The target is a bacterial macro domain-containing protein: MSALGNWLRRNNTGDHSSDGDTGPTIRALQGDIASQCVDVVVNAANERLGAGAGVAGAIIKAAGPGLLRECADSYPDGCPTGEARVTGGHDLPAKWIVHTVGPQWGGGTNGEPELLADCYRNSLQAAAEIGARTVAFPAISTGIFHYPREDAARVAVSTIREFLAQSDHGINEVILVAYDSEQLPIYERLLETEID

The starting nanobody, numbered sequentially along its chain: EVQLLESGGGEVQPGGSLRLSCAASGFTLGSWINSWYRQAPGKQREWVSTILIGGPTGYAESVKGRFTISRDNAKNTLYLQMSSLRAEDTAVYYCATRDYRRANRPGRMNIYWGQGTLVTVKP

Computed backbone of the complex, before any changes:
């Protein structure tokens, strides 16, 4: 447990919260990212913030045609890999969509782990800055971008934990949404272990 | 240099109205994401409202229906129209803006804050 984590537990001296954790939580579920009832849904986008397959396709289909118009109007230069851009939720249950662009896997020596960490960090920062309390992430870069699932999940969990340990955000729950039954156990195992 | 200057705070009776302004300089307000936050005495700063570059707005549940965020790009100014004010709305109100192109990294500023303007709703 980090020194900040220990400080937060000690300074929550009342232990008066009878309704759950006194700090933010991370959990995993299998499901459709586009149907999550959260403040922010994260989209695994492309750099042009345009039409896509997989997660992006599901989100675009569910959100309706206004999403791509907002992306083009607000962000004509798109979104570089590792960065994040915010739009309204459109027809999604979520209030907002944060679009982030994960790295394509090239073997791990082209800065991919750092870029993937940037995706999670920058998405959480954007979510915090618009008042989000709940955020849902898909697996980023593990589809046609070929990032190895276990390695990507390790980056996700460690980066989210590091961000949530800060005290200057209002996020109290992060959900890792697994597309399939193979991804979910990876998240669950990593969430059961402490990562320093 | 990015600067945000709030104004329009003051004392008001319950049920009253105020309009807060946030004059921006050093950047184009409409090209960034703009928000209002507030901080009551002894409490953490809380999000109040956001307006996105494309125009979508969002509100904290406690203010929805009573507050309206807007932006005048010609004046480079962000507004918060507050109505039906209550004692619990008493706080220092801050405008904030984010350059959406900046990565969040140690030592880098990701959000810019004004100095705040006090709103006091009397009993």
């Amino acid at each position: 447990m980090s020194a900040l984590g220990n400080w937060l537990r000690r300074n929550n001296t009342g232990d008066h919260s009878s309704d759950g954790d006194t700090g933010p939580t991370i959990r995993a579920l299998q499901g459709d990212i586009a149907s999550q009832c959260v403040d922010v849904v994260v989209n695994a986008a492309n750099e042009r913030l345009g039409a896509g397959a997989g997660v992006a396709g599901a989100i675009i289909k569910a959100a309706g045609p206004g999403l791509l118009r907002e992306c083009a109007d607000s962000y004509p230069d798109g979104c570089p890999t590792g960065e994040a851009r915010v739009t309204g939720g459109h027809d999604l249950p979520a209030k907002w969509i944060v679009h982030t662009v994960g790295p394509q896997w090239g073997g791990g020596t082209n800065g991919e782990p750092e870029l993937l960490a940037d995706c999670y960090r920058n998405s959480l920062q954007a979510a915090a800055e618009i008042g989000a309390r709940t955020v849902a992430f898909p697996a980023i870069s593990t589809g046609i971008f070929h990032y190895p699932r276990e390695d990507a999940a390790r980056v996700a969990v460690s980066t989210i934990r590091e961000f949530l340990a800060q005290s200057d955000h209002g996020i109290n729950e992060v959900i890792l949404v697994a597309y399939d039954s193979e991804q979910l156990p990876i998240y669950e195992r990593l969430l059961e272990t402490e990562i320093d | 240099e990015v600067q945000l200057l709030e104004s329009g705070g003051g004392e008001v009776q319950p049920g009253g109205s105020l309009r807060l302004s946030c004059a921006a300089s050093g950047f184009t307000l409409g090209s960034w994401i703009n928000s209002w936050y507030r901080q009551a005495p002894g409490k953490q700063r809380e999000w109040v409202s956001t307006i996105l570059i494309g125009g979508p707005t969002g509100y904290a549940e406690s203010v929805k229906g009573r507050f309206t965020i807007s932006r005048d790009n010609a004046k480079n100014t962000l507004y918060l129209q507050m109505s039906s004010l209550r004692a619990e709305d008493t706080a220092v109100y801050y405008c904030a803006t984010r350059d959406y192109r900046r990565a969040n990294r140690p030592g880098r500023m990701n959000i810019y804050w004004g100095q705040g303007t006090l709103v006091t709703v009397k009993p």

All structures and binding effects described here were computed, not measured.

## Mutant 1

With Ile53Tyr+Thr57Met+Arg98Leu+Tyr100Asp present, the binder's predicted hold on the target loosened sharply from the start. No reliable pose emerged. In CDR3, Arg98 had formed a salt bridge with target Glu129, and Tyr100 had lain against target Tyr75 and Arg85. Losing that charge and ring may have hurt, though the CDR2 swaps could share the blame.

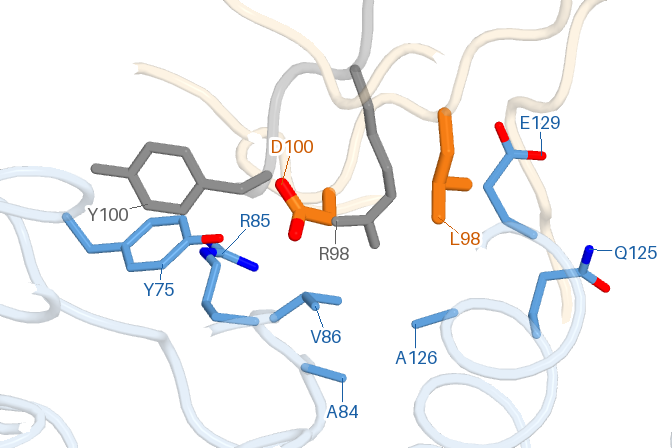
Tyr100Asp and Arg98Leu near target Tyr75, Arg85 and Glu129, with old side chains gray, new ones orange and target residues blue. Here and below, any dashes link polar atoms that lie close in one sampled model; the text goes by what most predictions agree on, which may be fewer bonds.

## Mutant 2

As for Leu52Ile+Gly58Asn, predicted binding went far down. In CDR2, Leu52 had covered target strand residues Val86, Thr87 and Trp96, while Gly58 only grazed that tryptophan. The mutant had no dependable pose, so contacts could not explain why such modest swaps cost so much.

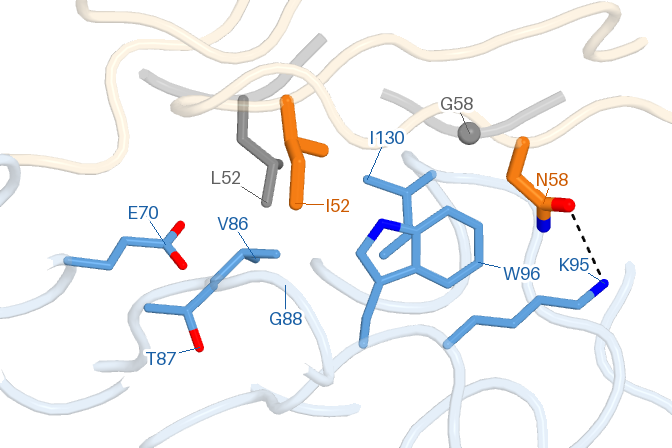
Leu52Ile and Gly58Asn with target Val86, Thr87, Trp96 and Ile130.

## Mutant 3

Ser35Asn+Leu52Arg+Arg98Tyr+Asn104Asp performed far worse in prediction than the current lead, still the starting nanobody. It could not be placed with confidence. Plausibly, arginine at 52 suited the largely nonpolar strand patch poorly, and tyrosine at 98 could not replace the salt bridge to target Glu129.

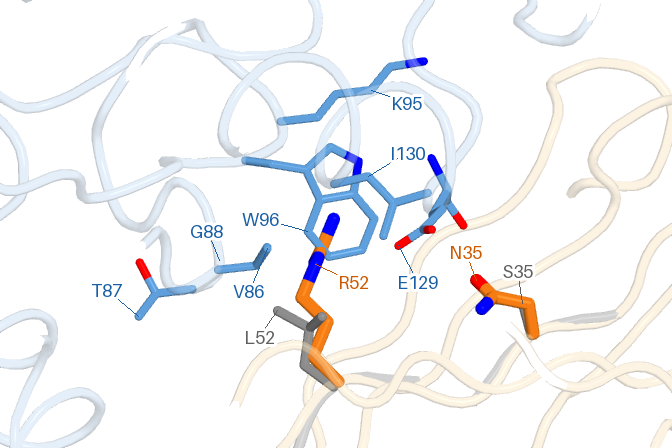
Leu52Arg and Ser35Asn laid onto the earlier pose, near target Val86, Trp96 and Glu129.

## Mutant 4

In the model, Thr28Ser+Ile33Leu+Leu52Ile+Gly58Asn made the binder stickier, and it became the current lead. The pose shifted, taking CDR1 residue 33 from target Val86 to Glu129 and bringing binder Trp32 onto target Arg85. Ile52 kept the strand patch, while Asn58 rested on target Trp96 and hydrogen-bonded to the backbone of target Ile130. Binder Ser35 and Trp47 replaced Tyr37 in bonding to the target's Glu129 backbone.

The same CDR2 pair had fared badly in mutant 2, so the CDR1 swaps made the difference. Leu33 seemed the likelier cause, since residue 28 had no steady contact.

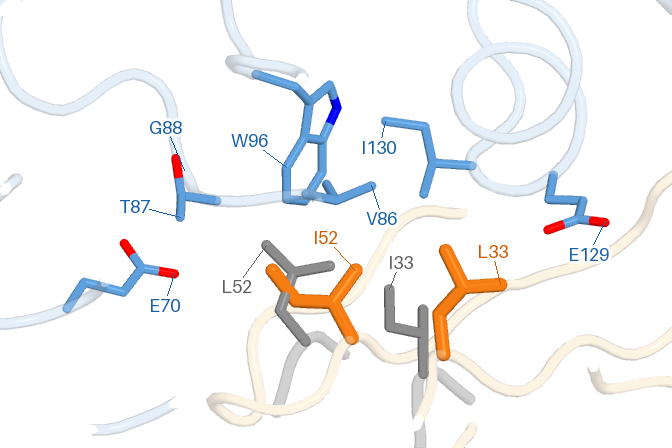
Leu52Ile and Ile33Leu with target Val86, Trp96, Glu129 and Ile130.

## Mutant 5

Once Ile53Pro+Asn104Ser was added, the predicted hold tightened, and both swaps were carried forward. Pro53 kept target Tyr75 but let go of Ser74, and CDR3 residue 104 had no lasting contact before or after. Binder Trp32 gained target Ala84, and both it and Leu33 reached target Ala126. Proline may have stiffened CDR2 in a shape that seated CDR1 better, but neither swap was tested alone.

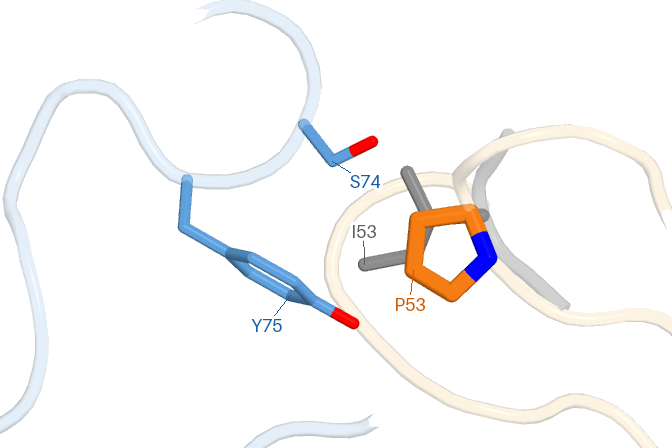
Ile53Pro beside target Ser74 and Tyr75.

## Mutant 6

For Thr50Trp+Arg98Trp, computed binding dropped steeply. Thr50 had fitted against target Glu129 and Ile130, hydrogen-bonding to the Glu129 backbone, while Arg98 paired with that residue's charge. The mutant took a different pose, with Trp50 on target Gly88 and Trp96, and Trp98 on target Val86 and Ile130. The big rings probably could not fit the original arrangement.

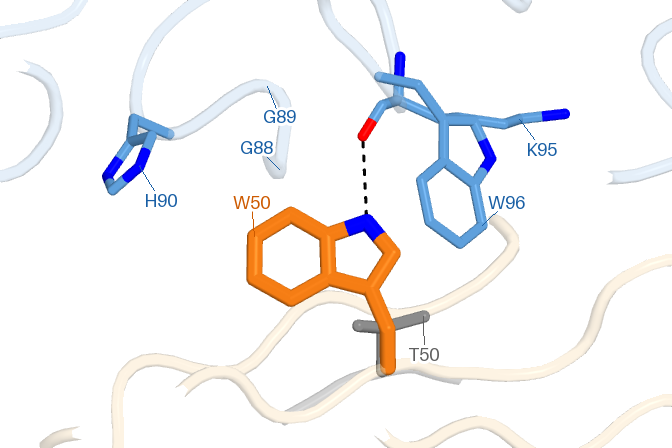
Thr50Trp near target Gly88, Lys95 and Trp96, with the old binder laid onto the new pose.

## Mutant 7

Against the target, Ile52Arg+Ala103Asn+Arg108Tyr+Met109Asn was predicted to do far worse than the current lead. No convincing pose was found. Ile52 had nestled among target Val86, Thr87, Trp96 and Ile130, making a charge there suspect, as in mutant 3. The CDR3 swaps also removed Met109, which had touched target Glu83 and Asn122.

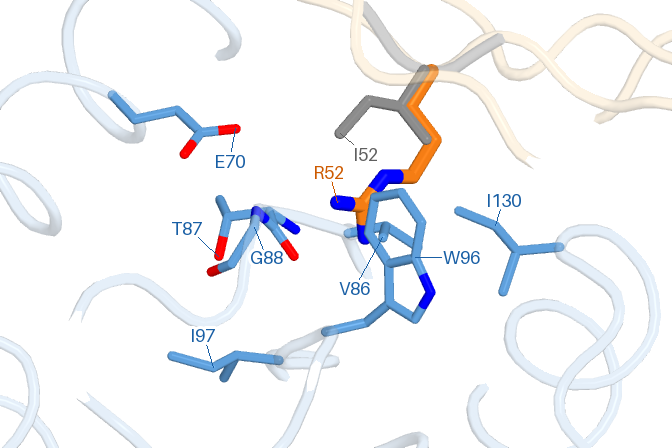
Ile52Arg laid onto the earlier pose, among target Val86, Trp96 and Ile130.

## Mutant 8

Trp32Ser+Arg105Ile+Pro106Gly+Met109Ser left the modelled binder about as sticky as the current lead and was not kept. Trp32's packing on target Ala84, Arg85 and Ala126 vanished, as did Arg105's salt bridges to target Glu114 and Asp118. Binder Tyr100 picked up target Tyr75. Either that compensated, or the lost contacts were worth less than they looked.

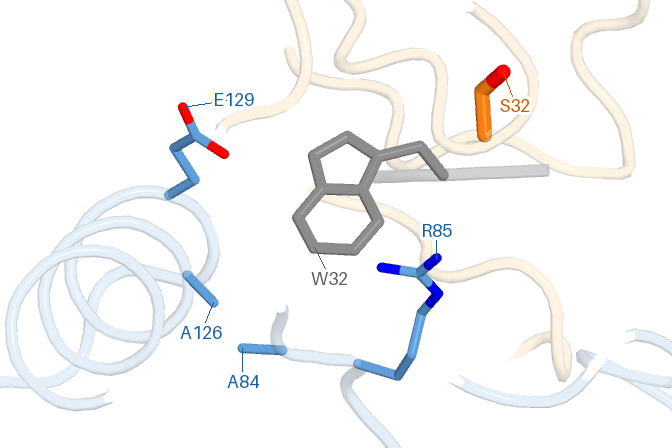
Trp32Ser with target Ala84, Arg85 and Ala126.

## Mutant 9

With Thr50Met+Thr57Glu+Asn58Gly+Pro106Tyr in place, the expected grip weakened greatly. The pose became uncertain. Thr50 and Asn58 had hydrogen-bonded to the target backbone at Glu129 and Ile130, the end of a helix, and neither methionine nor glycine has a side-chain donor. That seemed a likelier cause than changing Thr57 and Pro106, which had only brushed the target.

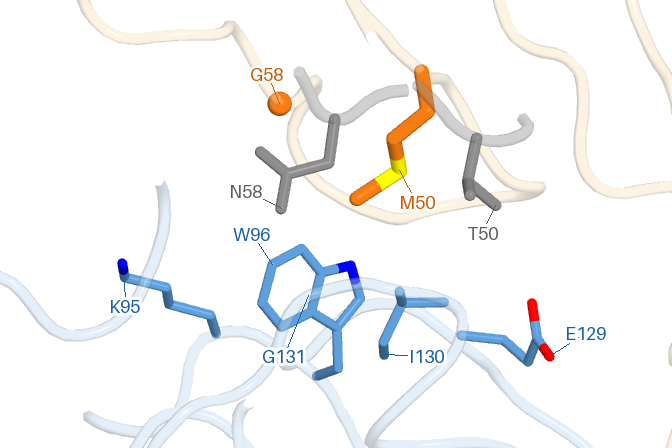
Thr50Met and Asn58Gly near target Trp96, Glu129 and Ile130.

## Mutant 10

Turning to Trp32Ser+Arg98Lys+Gly107Arg+Met109Gly, predicted binding went down. Lys98 kept the salt bridge to target Glu129 but lost arginine's packing on it and on Gln125. Binder residue 107 lost its backbone hydrogen bond to target Asn122, and the packing from Trp32 and Met109 went too. Mutant 8 had tolerated Trp32Ser, which pointed toward the CDR3 swaps.

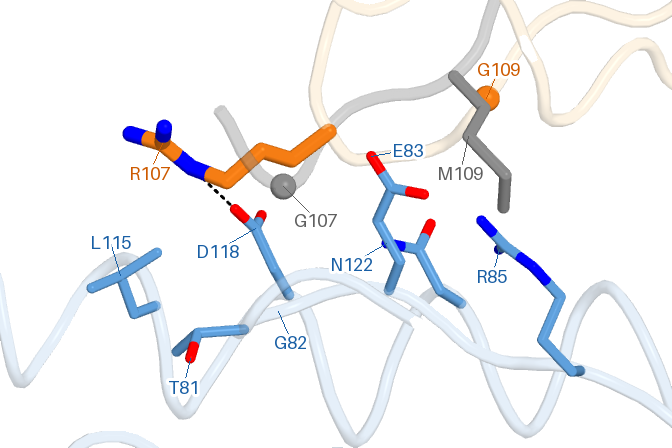
Gly107Arg and Met109Gly near target Glu83, Asp118 and Asn122.

## Mutant 11

The Thr50His+Gly54Gln mutant fared far worse than the current lead in prediction. It gave no trustworthy pose. Histidine, like tryptophan and methionine, may have been too large for Thr50's niche beside target Glu129 and Ile130. Glutamine also added bulk where Gly54 had skimmed target Glu70 and Ser74.

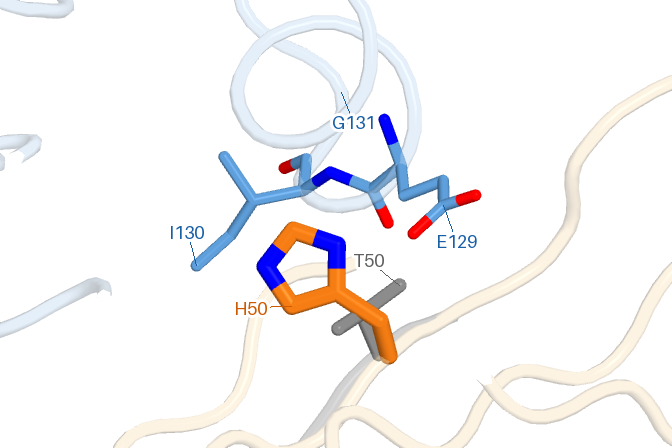
Thr50His laid onto the earlier pose, beside target Glu129, Ile130 and Gly131.

## Mutant 12

As modelled, Pro53Ala+Arg98Lys rendered the binder much less sticky. Ala53 still met target Tyr75, and Lys98 lay along target Gln125 and Glu129, but without the salt bridge. The pose shifted and binder Trp32 lost its packing. Lysine had now twice done only part of arginine's job, although a looser CDR2 could also have contributed.

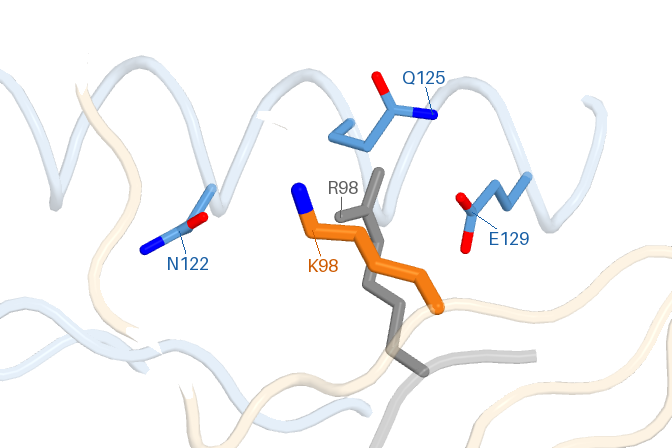
Arg98Lys with target Asn122, Gln125 and Glu129.

## Mutant 13

Given Pro53Leu+Gly54Leu+Arg101Tyr+Ala103Gly, the computed hold slackened severely. The leucines added contact, Leu53 reaching target Ser74 as well as Tyr75, and Leu54 meeting target Glu70. However, Leu33 came off target Ala126 and Ile52 off target Ile130. Mutant 8 had absorbed those same losses, so the contacts did not readily explain the drop.

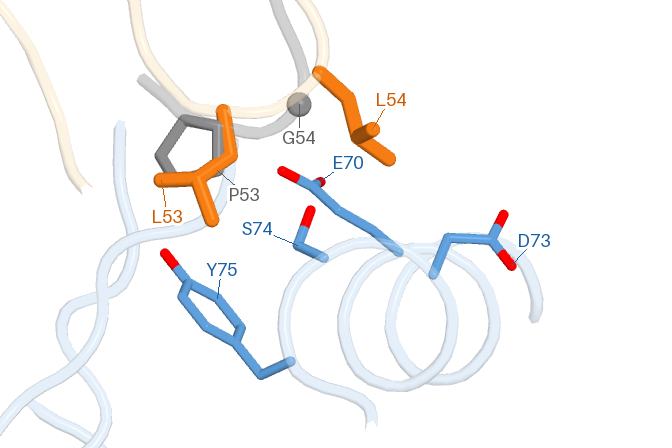
Pro53Leu and Gly54Leu beside target Glu70, Ser74 and Tyr75.

## Mutant 14

For Gly30Ser+Gly107Arg, predicted binding stayed roughly put, and the current lead stood. Ser30 in CDR1 made no steady contact. Arg107 kept the backbone hydrogen bond to target Asn122 and added a bond to the backbone of target Thr81, while Arg105 lost its bridge to target Glu114. This tolerance made Arg98Lys a stronger suspect in mutant 10.

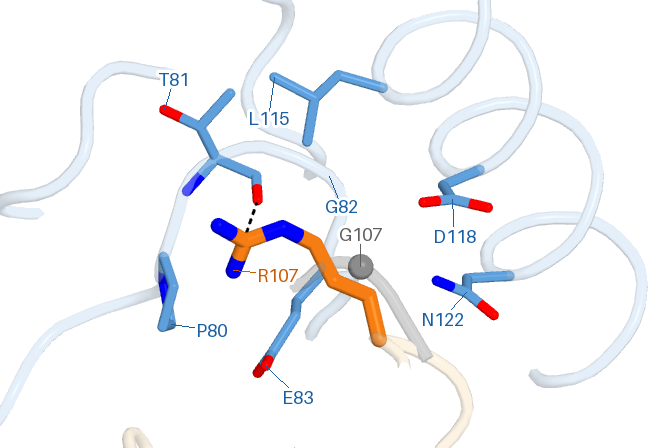
Gly107Arg near target Thr81, Asp118 and Asn122.

## Mutant 15

Ile52Thr+Gly54Glu+Thr57Ser+Asn58Phe was predicted to perform far below the current lead. With no credible pose, only the old contacts offered clues. Threonine would give target Val86 and Trp96 less nonpolar surface than Ile52 had, and phenylalanine could not reproduce Asn58's hydrogen bond to the target's Ile130 backbone.

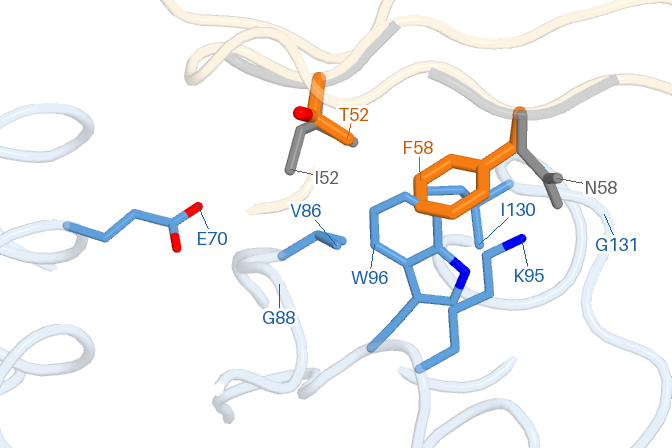
Ile52Thr and Asn58Phe laid onto the earlier pose, near target Val86, Trp96 and Ile130.

## Mutant 16

In the model, Gly30Ser+Arg101Lys+Ala103Arg+Pro106Gly made the binder neither clearly more nor less sticky, and it was set aside. Arg103 formed a salt bridge with target Glu83 but sat near the like charge of target Arg85. The pose shifted, and binder Trp32 and Leu33 left target Ala126. Gains and losses may have cancelled.

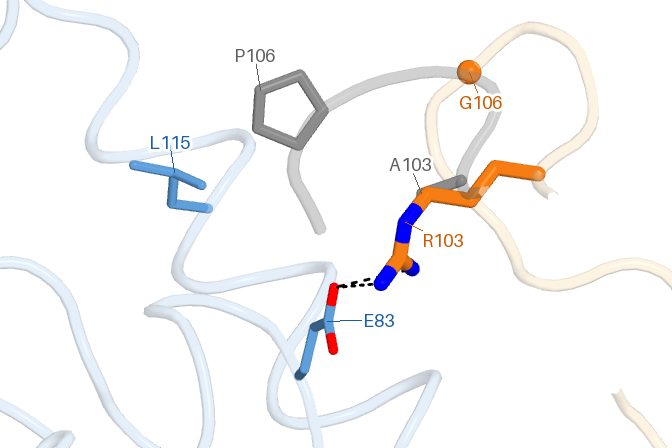
Ala103Arg and Pro106Gly with target Glu83 and Leu115.

## Mutant 17

With Pro56Gly+Asn110Pro present, the predicted hold tightened, making this the current lead. The contacts did not explain it. Gly56 only grazed target Trp96, where proline had packed, and residue 110 had no steady contact either way. Binder Trp32 and Tyr100 even lost some packing. A more flexible CDR2 or a stiffer CDR3 might have helped.

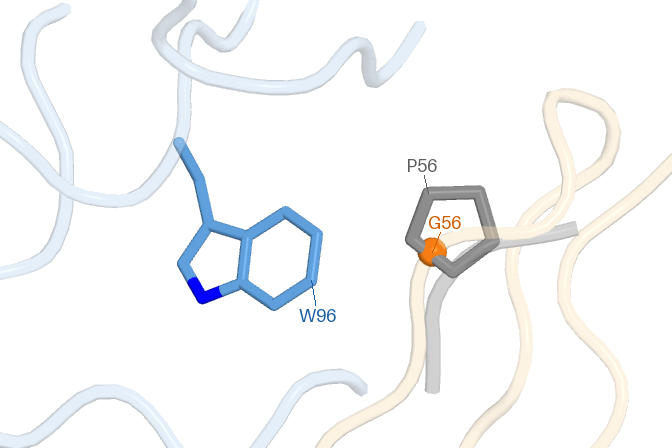
Pro56Gly beside target Trp96.

## Mutant 18

As for Arg101Gly+Met109Asn, computed binding held about level, and the swaps were not kept. Neither CDR3 residue had steadily engaged the target in the current lead, and Asn109 merely brushed target Glu83. Binder Tyr100 regained target Arg85 while Arg105 lost its bridge to target Asp118, perhaps an even trade.

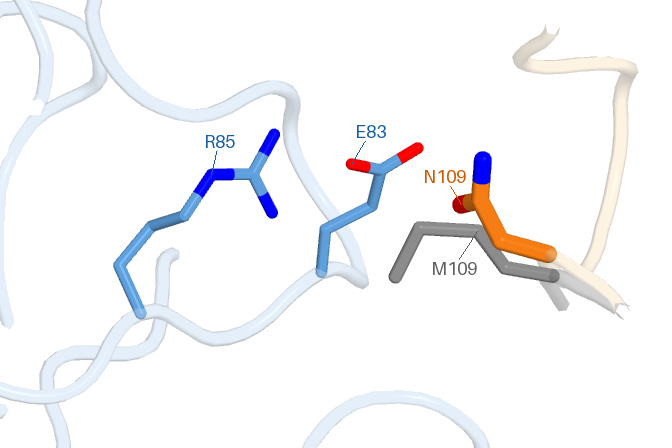
Met109Asn near target Glu83 and Arg85.

## The overall design and its lessons

The best design was mutant 17, predicted to bind far better than the start. It carried Thr28Ser+Ile33Leu+Leu52Ile+Gly58Asn from mutant 4, Ile53Pro+Asn104Ser from mutant 5, and its own Pro56Gly+Asn110Pro.

Its sequence: EVQLLESGGGEVQPGGSLRLSCAASGFSLGSWLNSWYRQAPGKQREWVSTIIPGGGTNYAESVKGRFTISRDNAKNTLYLQMSSLRAEDTAVYYCATRDYRRASRPGRMPIYWGQGTLVTVKP

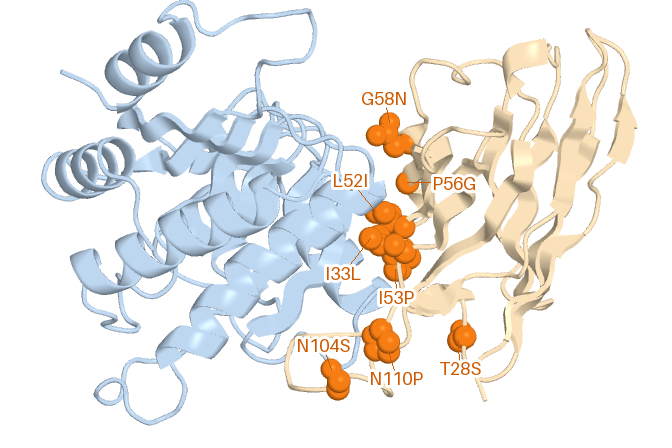
The whole final complex, with the target pale blue, the binder pale orange and side chains that differ from the start as orange spheres.

The final interface was modelled with confidence, and the predictions favored medium-sized nonpolar side chains at its center. Binder Leu33 sat on target Val86, Ala126 and Ile130, and Ile52 on target Val86, Thr87 and Trp96. Around them, Pro53 met target Tyr75 and framework Trp47 covered target Ile130 and Gly131.

They also favored hydrogen-bond donors facing the end of the target helix, with binder Trp47 and Thr50 bonding to the Glu129 backbone and Asn58 to that of Ile130. Binder position 98 appeared to want arginine, which both paired with target Glu129 and lay along Gln125.

Swaps to avoid were bulk at binder position 50, charged or polar residues at 52, larger residues at 54, and replacements for Asn58 or Arg98, though each was only seen alongside other swaps. Binder Trp32 and much of CDR3 from 101 to 109 were more forgiving. Overall, the predictions favored preserving the fit around target Val86, Trp96, Glu129 and Ile130 over adding contacts at the rim.